Mutational analysis of an antibody Fv against a Gimesia zinc-finger protein

An isoleucine in a cysteine-flanked loop marked the site where the starting antibody Fv met its target, the transcription factor zinc-finger domain-containing protein from Gimesia. All structures and binding effects described here were computed, and confirming them would take experiments.

Target: MFYYIEELCPICRTGLIGFRMCSDNKTIALLCDECGSVWLNFEEISVESALFPESPEYYVEQLQSSLALSTGAKWATKDEIDTAGFTNLIAGESDSISD

Starting Fv: VH: QVQLQQSGPELVRPGASVKMSCKASGYTIAERAIHWVKQRPGQALEWIGMIYPLFNENTLNQKFRGKATLNVDKSSNTAYMQLSSLTSEDSAVYYCARNSWFMAYWGQGTTLTVSS VL: DIQMTQSPASLSASVGETVTITCRASENVGKVLTWYQQKQGKSPQLLVYNANNLAEGVPSRFSGSGSGTQFSLKINSLQPEDFGGYFCQHNFGGTLTFGGGTKLEVK

Predicted complex (target, then binder):
Amino acid sequence: MFYYIEELCPICRTGLIGFRMCSDNKTIALLCDECGSVWLNFEEISVESALFPESPEYYVEQLQSSLALSTGAKWATKDEIDTAGFTNLIAGESDSISD
Amino acid sequence: QVQLQQSGPELVRPGASVKMSCKASGYTIAERAIHWVKQRPGQALEWIGMIYPLFNENTLNQKFRGKATLNVDKSSNTAYMQLSSLTSEDSAVYYCARNSWFMAYWGQGTTLTVSS
Amino acid sequence: DIQMTQSPASLSASVGETVTITCRASENVGKVLTWYQQKQGKSPQLLVYNANNLAEGVPSRFSGSGSGTQFSLKINSLQPEDFGGYFCQHNFGGTLTFGGGTKLEVK
Repeated sequence: MFYYIEELCPICRTGLIGFRMCSDNKTIALLCDECGSVWLNFEEISVESALFPESPEYYVEQLQSSLALSTGAKWATKDEIDTAGFTNLIAGESDSISD
Repeated sequence: QVQLQQSGPELVRPGASVKMSCKASGYTIAERAIHWVKQRPGQALEWIGMIYPLFNENTLNQKFRGKATLNVDKSSNTAYMQLSSLTSEDSAVYYCARNSWFMAYWGQGTTLTVSS
Repeated sequence: DIQMTQSPASLSASVGETVTITCRASENVGKVLTWYQQKQGKSPQLLVYNANNLAEGVPSRFSGSGSGTQFSLKINSLQPEDFGGYFCQHNFGGTLTFGGGTKLEVK
């Protein structure tokens, strides 16, 4: 199951912004499922604040952690989102997972 | 696996209309934006528009307003494009496409030939 | 809308050579620039996303670079399977914009 926030990606305007559990199995970042833009501040989702990590690991220096599936990162579960305190940001869900 | 399977080639006369399909498998088509793209022989790709049922959004390139109509049938997991008032300029290969952050999914293309 | 100017339109090269294809955006697009390969009669295949990220399964002889308005796709040590079409794409604001394409032919 893939959970996403209310805002569409401000860059491509078609991507759903999902909750990505980073490779540390602790930190959640926001990731556009179409263009791969990343946001760390859930209150500032803009073109200017977007990060574009590099393949293959999709490493984010600010988090000391990676977003690629190959590093153990994944789309966060409902329980992980709830535990992180982001339950109110969930706007929808999809069983169509891009990973 | 995500796949987009397009309908077969079409041979039509000028002035007619044609409707072509793009059937999705491996995901629910209504949950993502799907794009339509035109390519005339030996020419660049042209964006026709996109349809995004989840957000009730349907956007066309201005060049194709009045020419193309986009729809999705959720029950068959299929997107449709209708082209009207066909001329020889509409002879092209037409693609449907969907993106993910590390992959692009394109149909195999539908060849349309408009001939008198 | 943003226009993408791709050059050269055609390019002849031999196996083993290194080639570079460029794409210029009419406005600053940051790193949001995609490269595709398209063989004759086939649908496009993703090569590079976000300017410099190789797609899954793409050989390391391909590389993308640039940001802002100037972007390049470089192919080191051309192989026979590399001949065909190449184009850049930008996706912003819900629209797709394509470069004019480059036909890479064997010399």

Residues are numbered sequentially along each chain, and those of the antibody are labelled heavy or light.

Round 1. Heavy T28I/A33E/Y52V with light F92W was strongly disfavored by the calculation. In the parent, heavy A33 and Y52 rested against target T14, the heavy T28 backbone bonded to target S96, and light F92 covered target I11 and V47. The mutant could not be placed reliably, so its contacts offered no explanation.

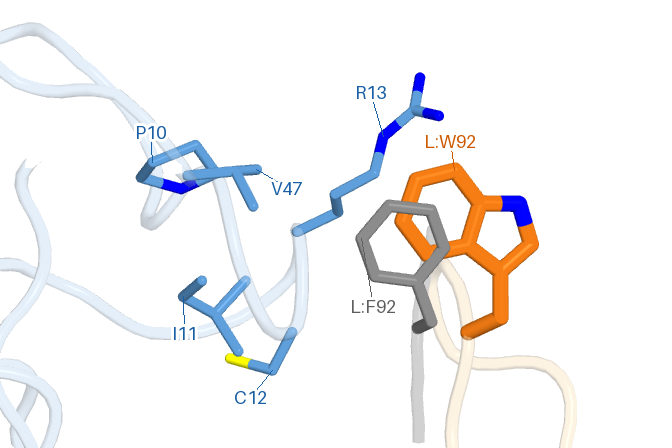
Light F92W is shown near target I11 and V47, with the old side chain gray, the new one orange and the target blue. These views use one predicted model apiece and draw its polar contacts as dashes; the text counts only contacts that most of the models share.

Round 2. Heavy N99R came out behind in the prediction. The asparagine had only grazed target E34, whereas arginine hydrogen-bonded to its backbone. However, heavy R32 lost contact with target L16 and S96, and heavy F102 with target S98, which may have outweighed the new bond.

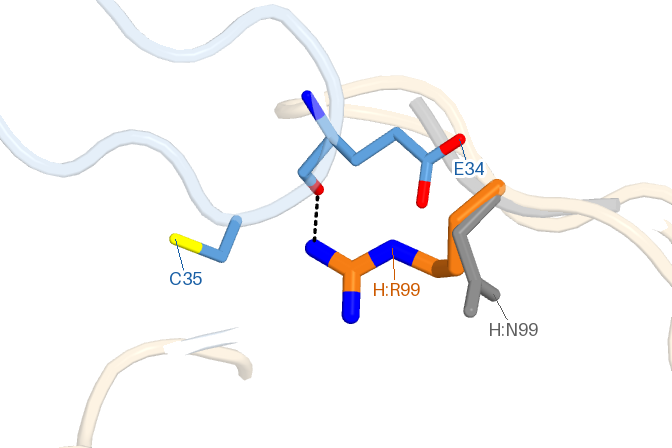
Heavy N99R is shown beside target E34 and C35.

Round 3. Heavy F55Y/W101Y with light Y49V/N53Q was predicted to impair binding severely. Heavy Y101 kept the tryptophan's backbone bonds to target D33 and E34, although with a smaller ring. Light Q53 lost the bond to target S55, and light K31 and V32 left target F52. No single mutation could be blamed.

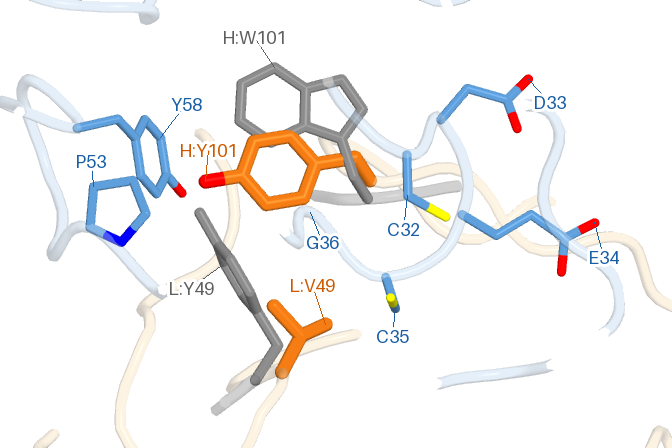
Heavy W101Y and light Y49V are shown with target D33, E34, C35 and Y58.

Round 4. Light G30L was favored by the calculation and was carried into the new parent. Glycine had made no lasting contact, while leucine lay against target I11 and F52. Covering these hydrophobic loop residues probably supplied the gain, even though light N50 moved off target F52.

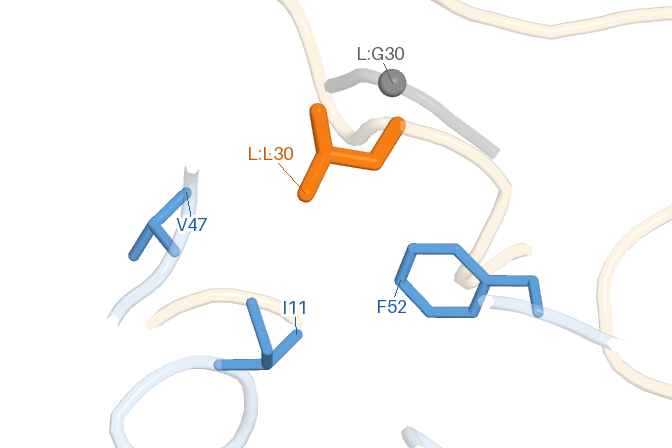
Light G30L is shown with target I11, V47 and F52.

Round 5. Heavy Y52F made the Fv less likely to bind, by the model. The ring still met target L8 and T14, but removing the hydroxyl eliminated a hydrogen bond to the T14 backbone. That loss, along with the bond from heavy R32 to target S96, plausibly explained the cost in this parent.

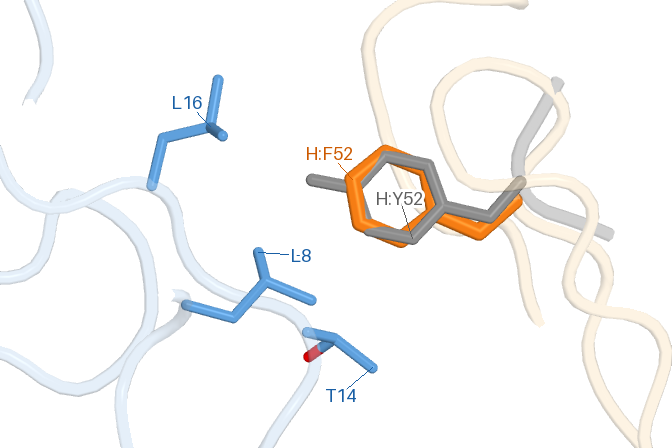
Heavy Y52F is shown against target L8, T14 and L16.

Round 6. The calculation disfavored heavy T28E/W101R with light L30F/N53D. Heavy W101 had filled a site lined by target R20, L31, Y58 and W75; arginine gave this up and formed a salt bridge with target D99. Heavy E28 also lost target S96, and light F30 traded target I11 for V47. Lost aromatic packing was a likely contributor, but was not isolated.

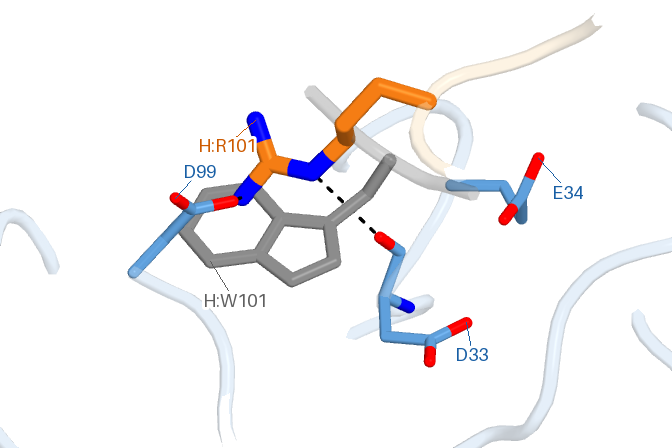
Heavy W101R is shown near target D33, E34 and D99, with the old binder laid onto the new pose.

Round 7. Heavy R98F left predicted binding about the same and was not kept. The arginine had merely brushed target S98 in this parent, and phenylalanine found no stable partner, suggesting a peripheral position.

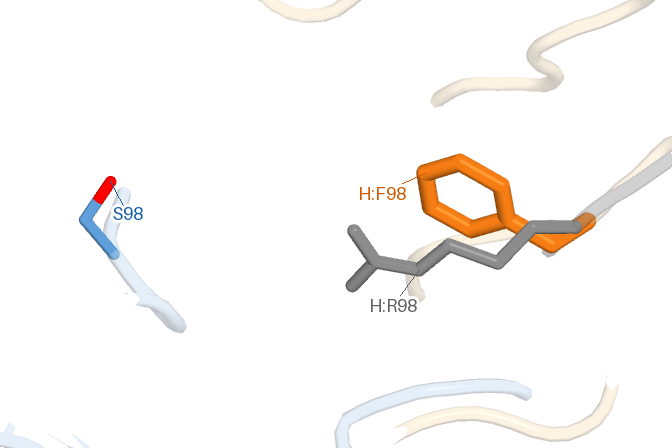
Heavy R98F is shown beside target S98.

Round 8. Heavy Y52F/F55K with light V32L/G93D came out ahead in the prediction, and all four mutations entered the parent. Heavy K55 stayed against target L8 and added a hydrogen bond to the target E6 backbone. Heavy F52 shifted onto target L16, which heavy F55 had covered, a rearrangement that may explain why the missing hydroxyl was now tolerated. Light L32 extended its packing to target C12 and C35, and light D93 formed a salt bridge with target R13. This round alone could not apportion the gain.

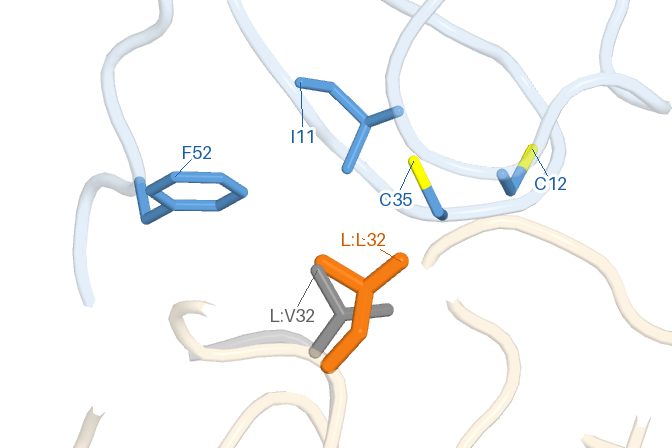
Light V32L is shown among target I11, C12, C35 and F52.

Round 9. Heavy E31D/A33S/N99R with light N52V drew level with the parent in the calculation and was set aside. Heavy S33 gained a bond to the target T14 backbone, but heavy D31 sat near the like-charged target D95, and light V52 lost a bond to target E54. Gains and losses may have cancelled.

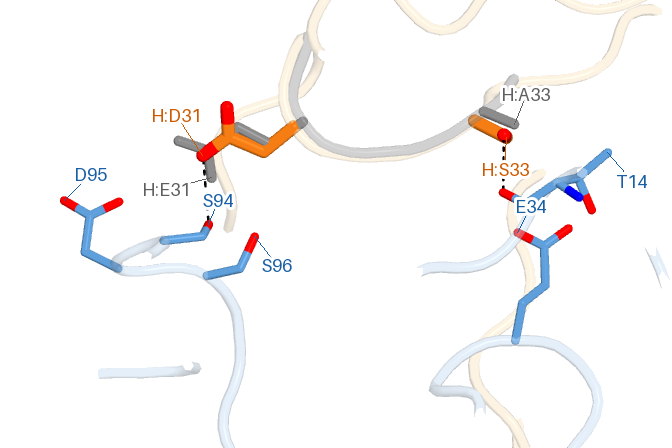
Heavy E31D/A33S is shown with target T14, S94 and D95.

Round 10. Heavy K55L was predicted to impair binding. Leucine preserved the contact with target L8 but had no amine to donate to the target E6 backbone, and heavy R32 lost its hold on target L16, S94 and S96. Lysine probably suited this spot by combining a nonpolar stem with a polar tip.

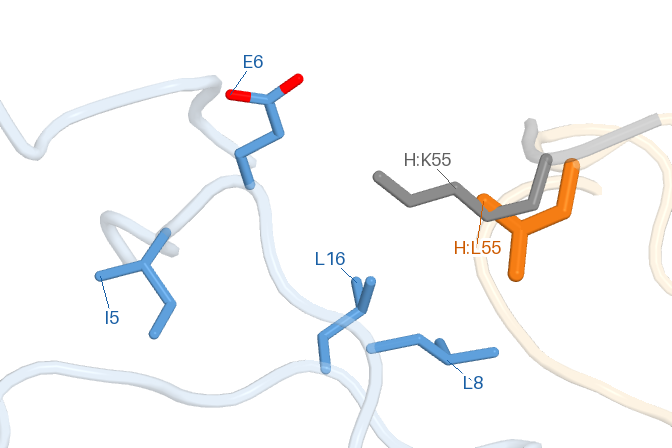
Heavy K55L is shown near target E6, L8 and L16.

Round 11. The reversion light D93G made no appreciable difference to the prediction, and the parent kept aspartate. The salt bridge to target R13 disappeared while the backbone bond to target I11 persisted. The charge pair therefore seemed to add little, as is common when water competes for such groups.

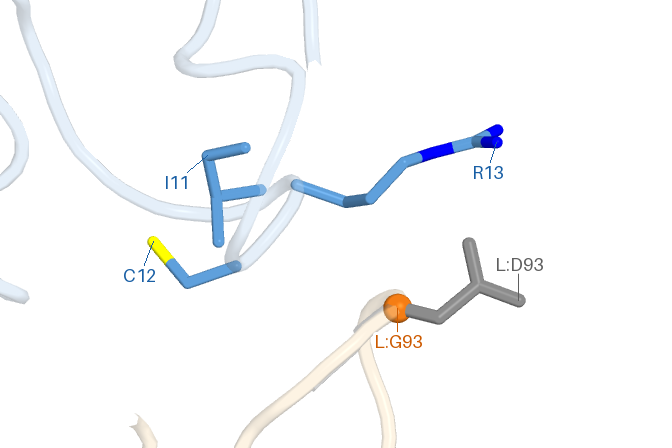
Light D93G is shown beside target I11, C12 and R13.

Round 12. With heavy W101K, the Fv was far less likely to bind, by the model. Lysine retained a backbone bond to target E34 but none of the packing against target R20, L31, D33, Y58 and W75. Contacts made by heavy T28 and R32 also fell away. This single mutation suggested that the broad indole ring anchored the interface in a way a flexible, charged chain could not.

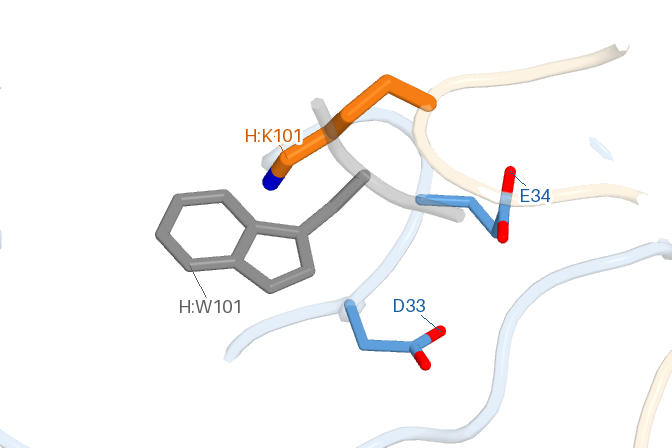
Heavy W101K is shown with target D33 and E34, the old binder being superimposed on the new pose.

Round 13. Light F92Y was neutral in the calculation and was not adopted. Either ring rested on target I11, and the added hydroxyl found no bonding partner on the target.

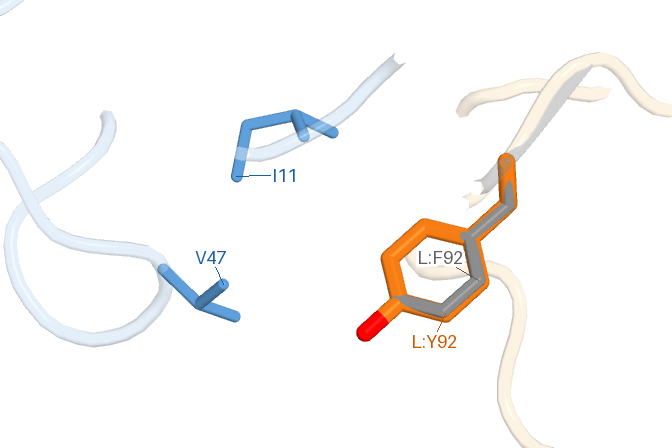
Light F92Y is shown near target I11 and V47.

Round 14. Heavy L54I/R98A with light N52K/F92W came out far behind in the prediction. In the parent, these positions had contacted target Y4 and L16, S98, E54 and I11, respectively. No dependable complex emerged to explain the result. Light F92W was shared with round 1, which cast suspicion on the larger ring without proving it responsible.

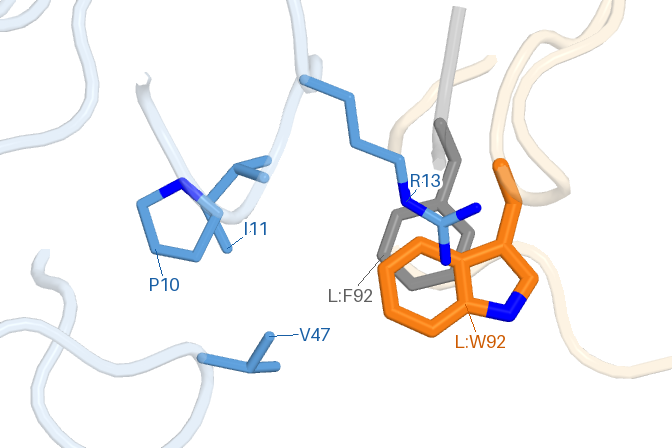
Light F92W is shown with target P10, I11, R13 and V47.

Round 15. Light L54H neither improved nor impaired predicted binding, so leucine stayed. Both residues bonded to target S55 through their main chain, which probably made the side chain unimportant.

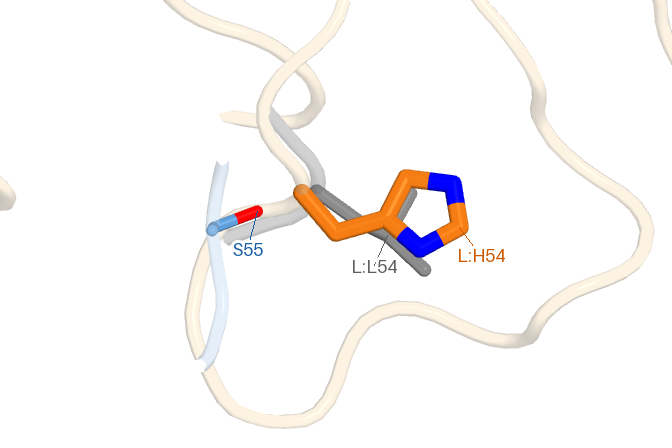
Light L54H is shown beside target S55.

Round 16. Heavy F52V/L54W/F102I with light L32F was disfavored by the calculation. Heavy V52 no longer reached target L16, heavy W54 exchanged target Y4 for L8, and heavy I102 exchanged target S98 for Y58. Light F32 lost target C12, and the bond from heavy K55 to target E6 broke. Disturbance of heavy CDR2 was one plausible cause among several.

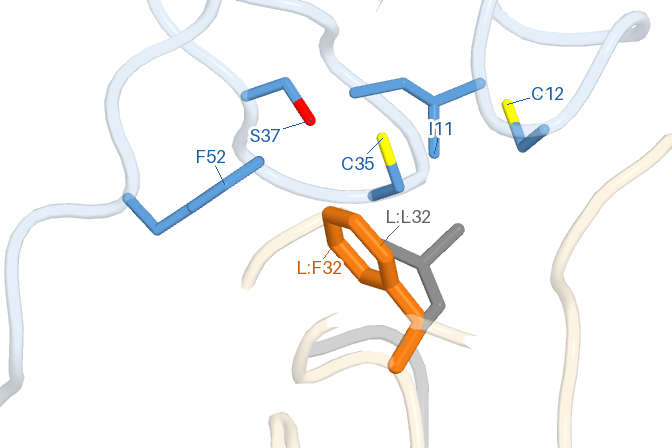
Light L32F is shown among target I11, C12, C35 and F52.

Round 17. The reversion light L32V was about as likely to bind as the parent, by the model, and leucine was retained. Valine gave up target C12 and C35 but still touched target I11 and F52. Together with round 11, this pointed to the heavy-chain pair as the likelier source of the round 8 gain, although the pair was never tested alone.

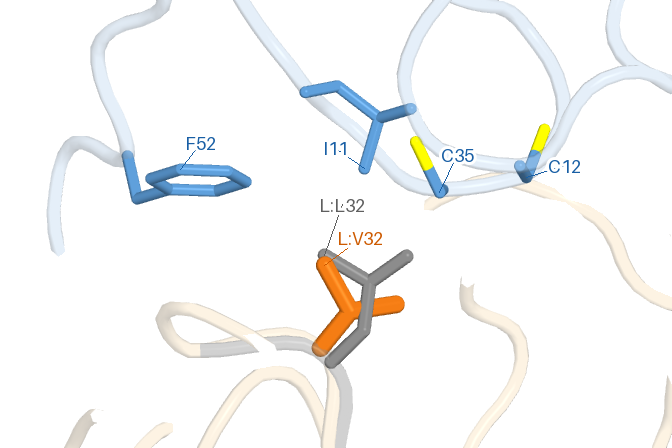
Light L32V is shown with target I11, C12, C35 and F52.

Round 18. Light Y49F left the prediction essentially unchanged and was not carried forward. This framework residue still lay against target Y58 but no longer hydrogen-bonded to it, so the hydroxyl appeared dispensable. Heavy W101 also lost touch with target R20 and W75 at no evident cost.

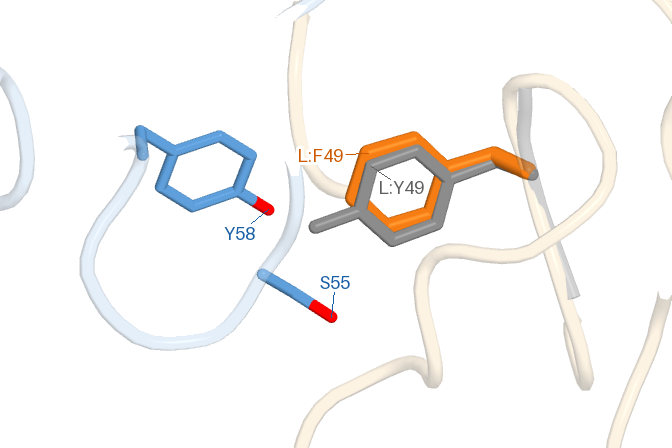
Light Y49F is shown near target S55 and Y58.

The best design overall was that of round 8, which carried heavy Y52F/F55K and light G30L/V32L/G93D. It came out far ahead of the starting Fv in the prediction, with a confidently modelled interface.

Final Fv: VH: QVQLQQSGPELVRPGASVKMSCKASGYTIAERAIHWVKQRPGQALEWIGMIFPLKNENTLNQKFRGKATLNVDKSSNTAYMQLSSLTSEDSAVYYCARNSWFMAYWGQGTTLTVSS VL: DIQMTQSPASLSASVGETVTITCRASENVLKLLTWYQQKQGKSPQLLVYNANNLAEGVPSRFSGSGSGTQFSLKINSLQPEDFGGYFCQHNFDGTLTFGGGTKLEVK

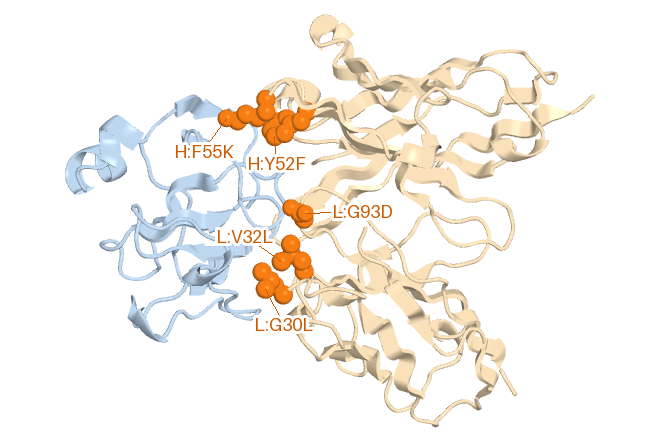
The final complex is shown with the target pale blue, the binder pale orange and the side chains that differ from the start as orange spheres.

Against this target, the predictions favored tryptophan at heavy 101, with its ring against target L31 and Y58 and its backbone paired with target D33 and E34. They also favored hydrophobic cover for target I11 and F52, provided by leucine at light 30, leucine or valine at light 32, and phenylalanine or tyrosine at light 92. Near target L8 and L16, the preferred arrangements combined packing with a hydrogen bond to the target backbone, donated either by heavy Y52 or by heavy K55 alongside heavy F52.

The calculation was largely indifferent to the salt bridge at light 93, the hydroxyl at light 49, and the single substitutions at heavy 98 and light 54. It argued against replacing heavy W101, most clearly with lysine, and against removing the heavy CDR2 hydrogen-bond donor without supplying another. Arginine at heavy 99 brought no predicted benefit, and tryptophan at light 92 warranted caution, although it was tried only alongside other mutations.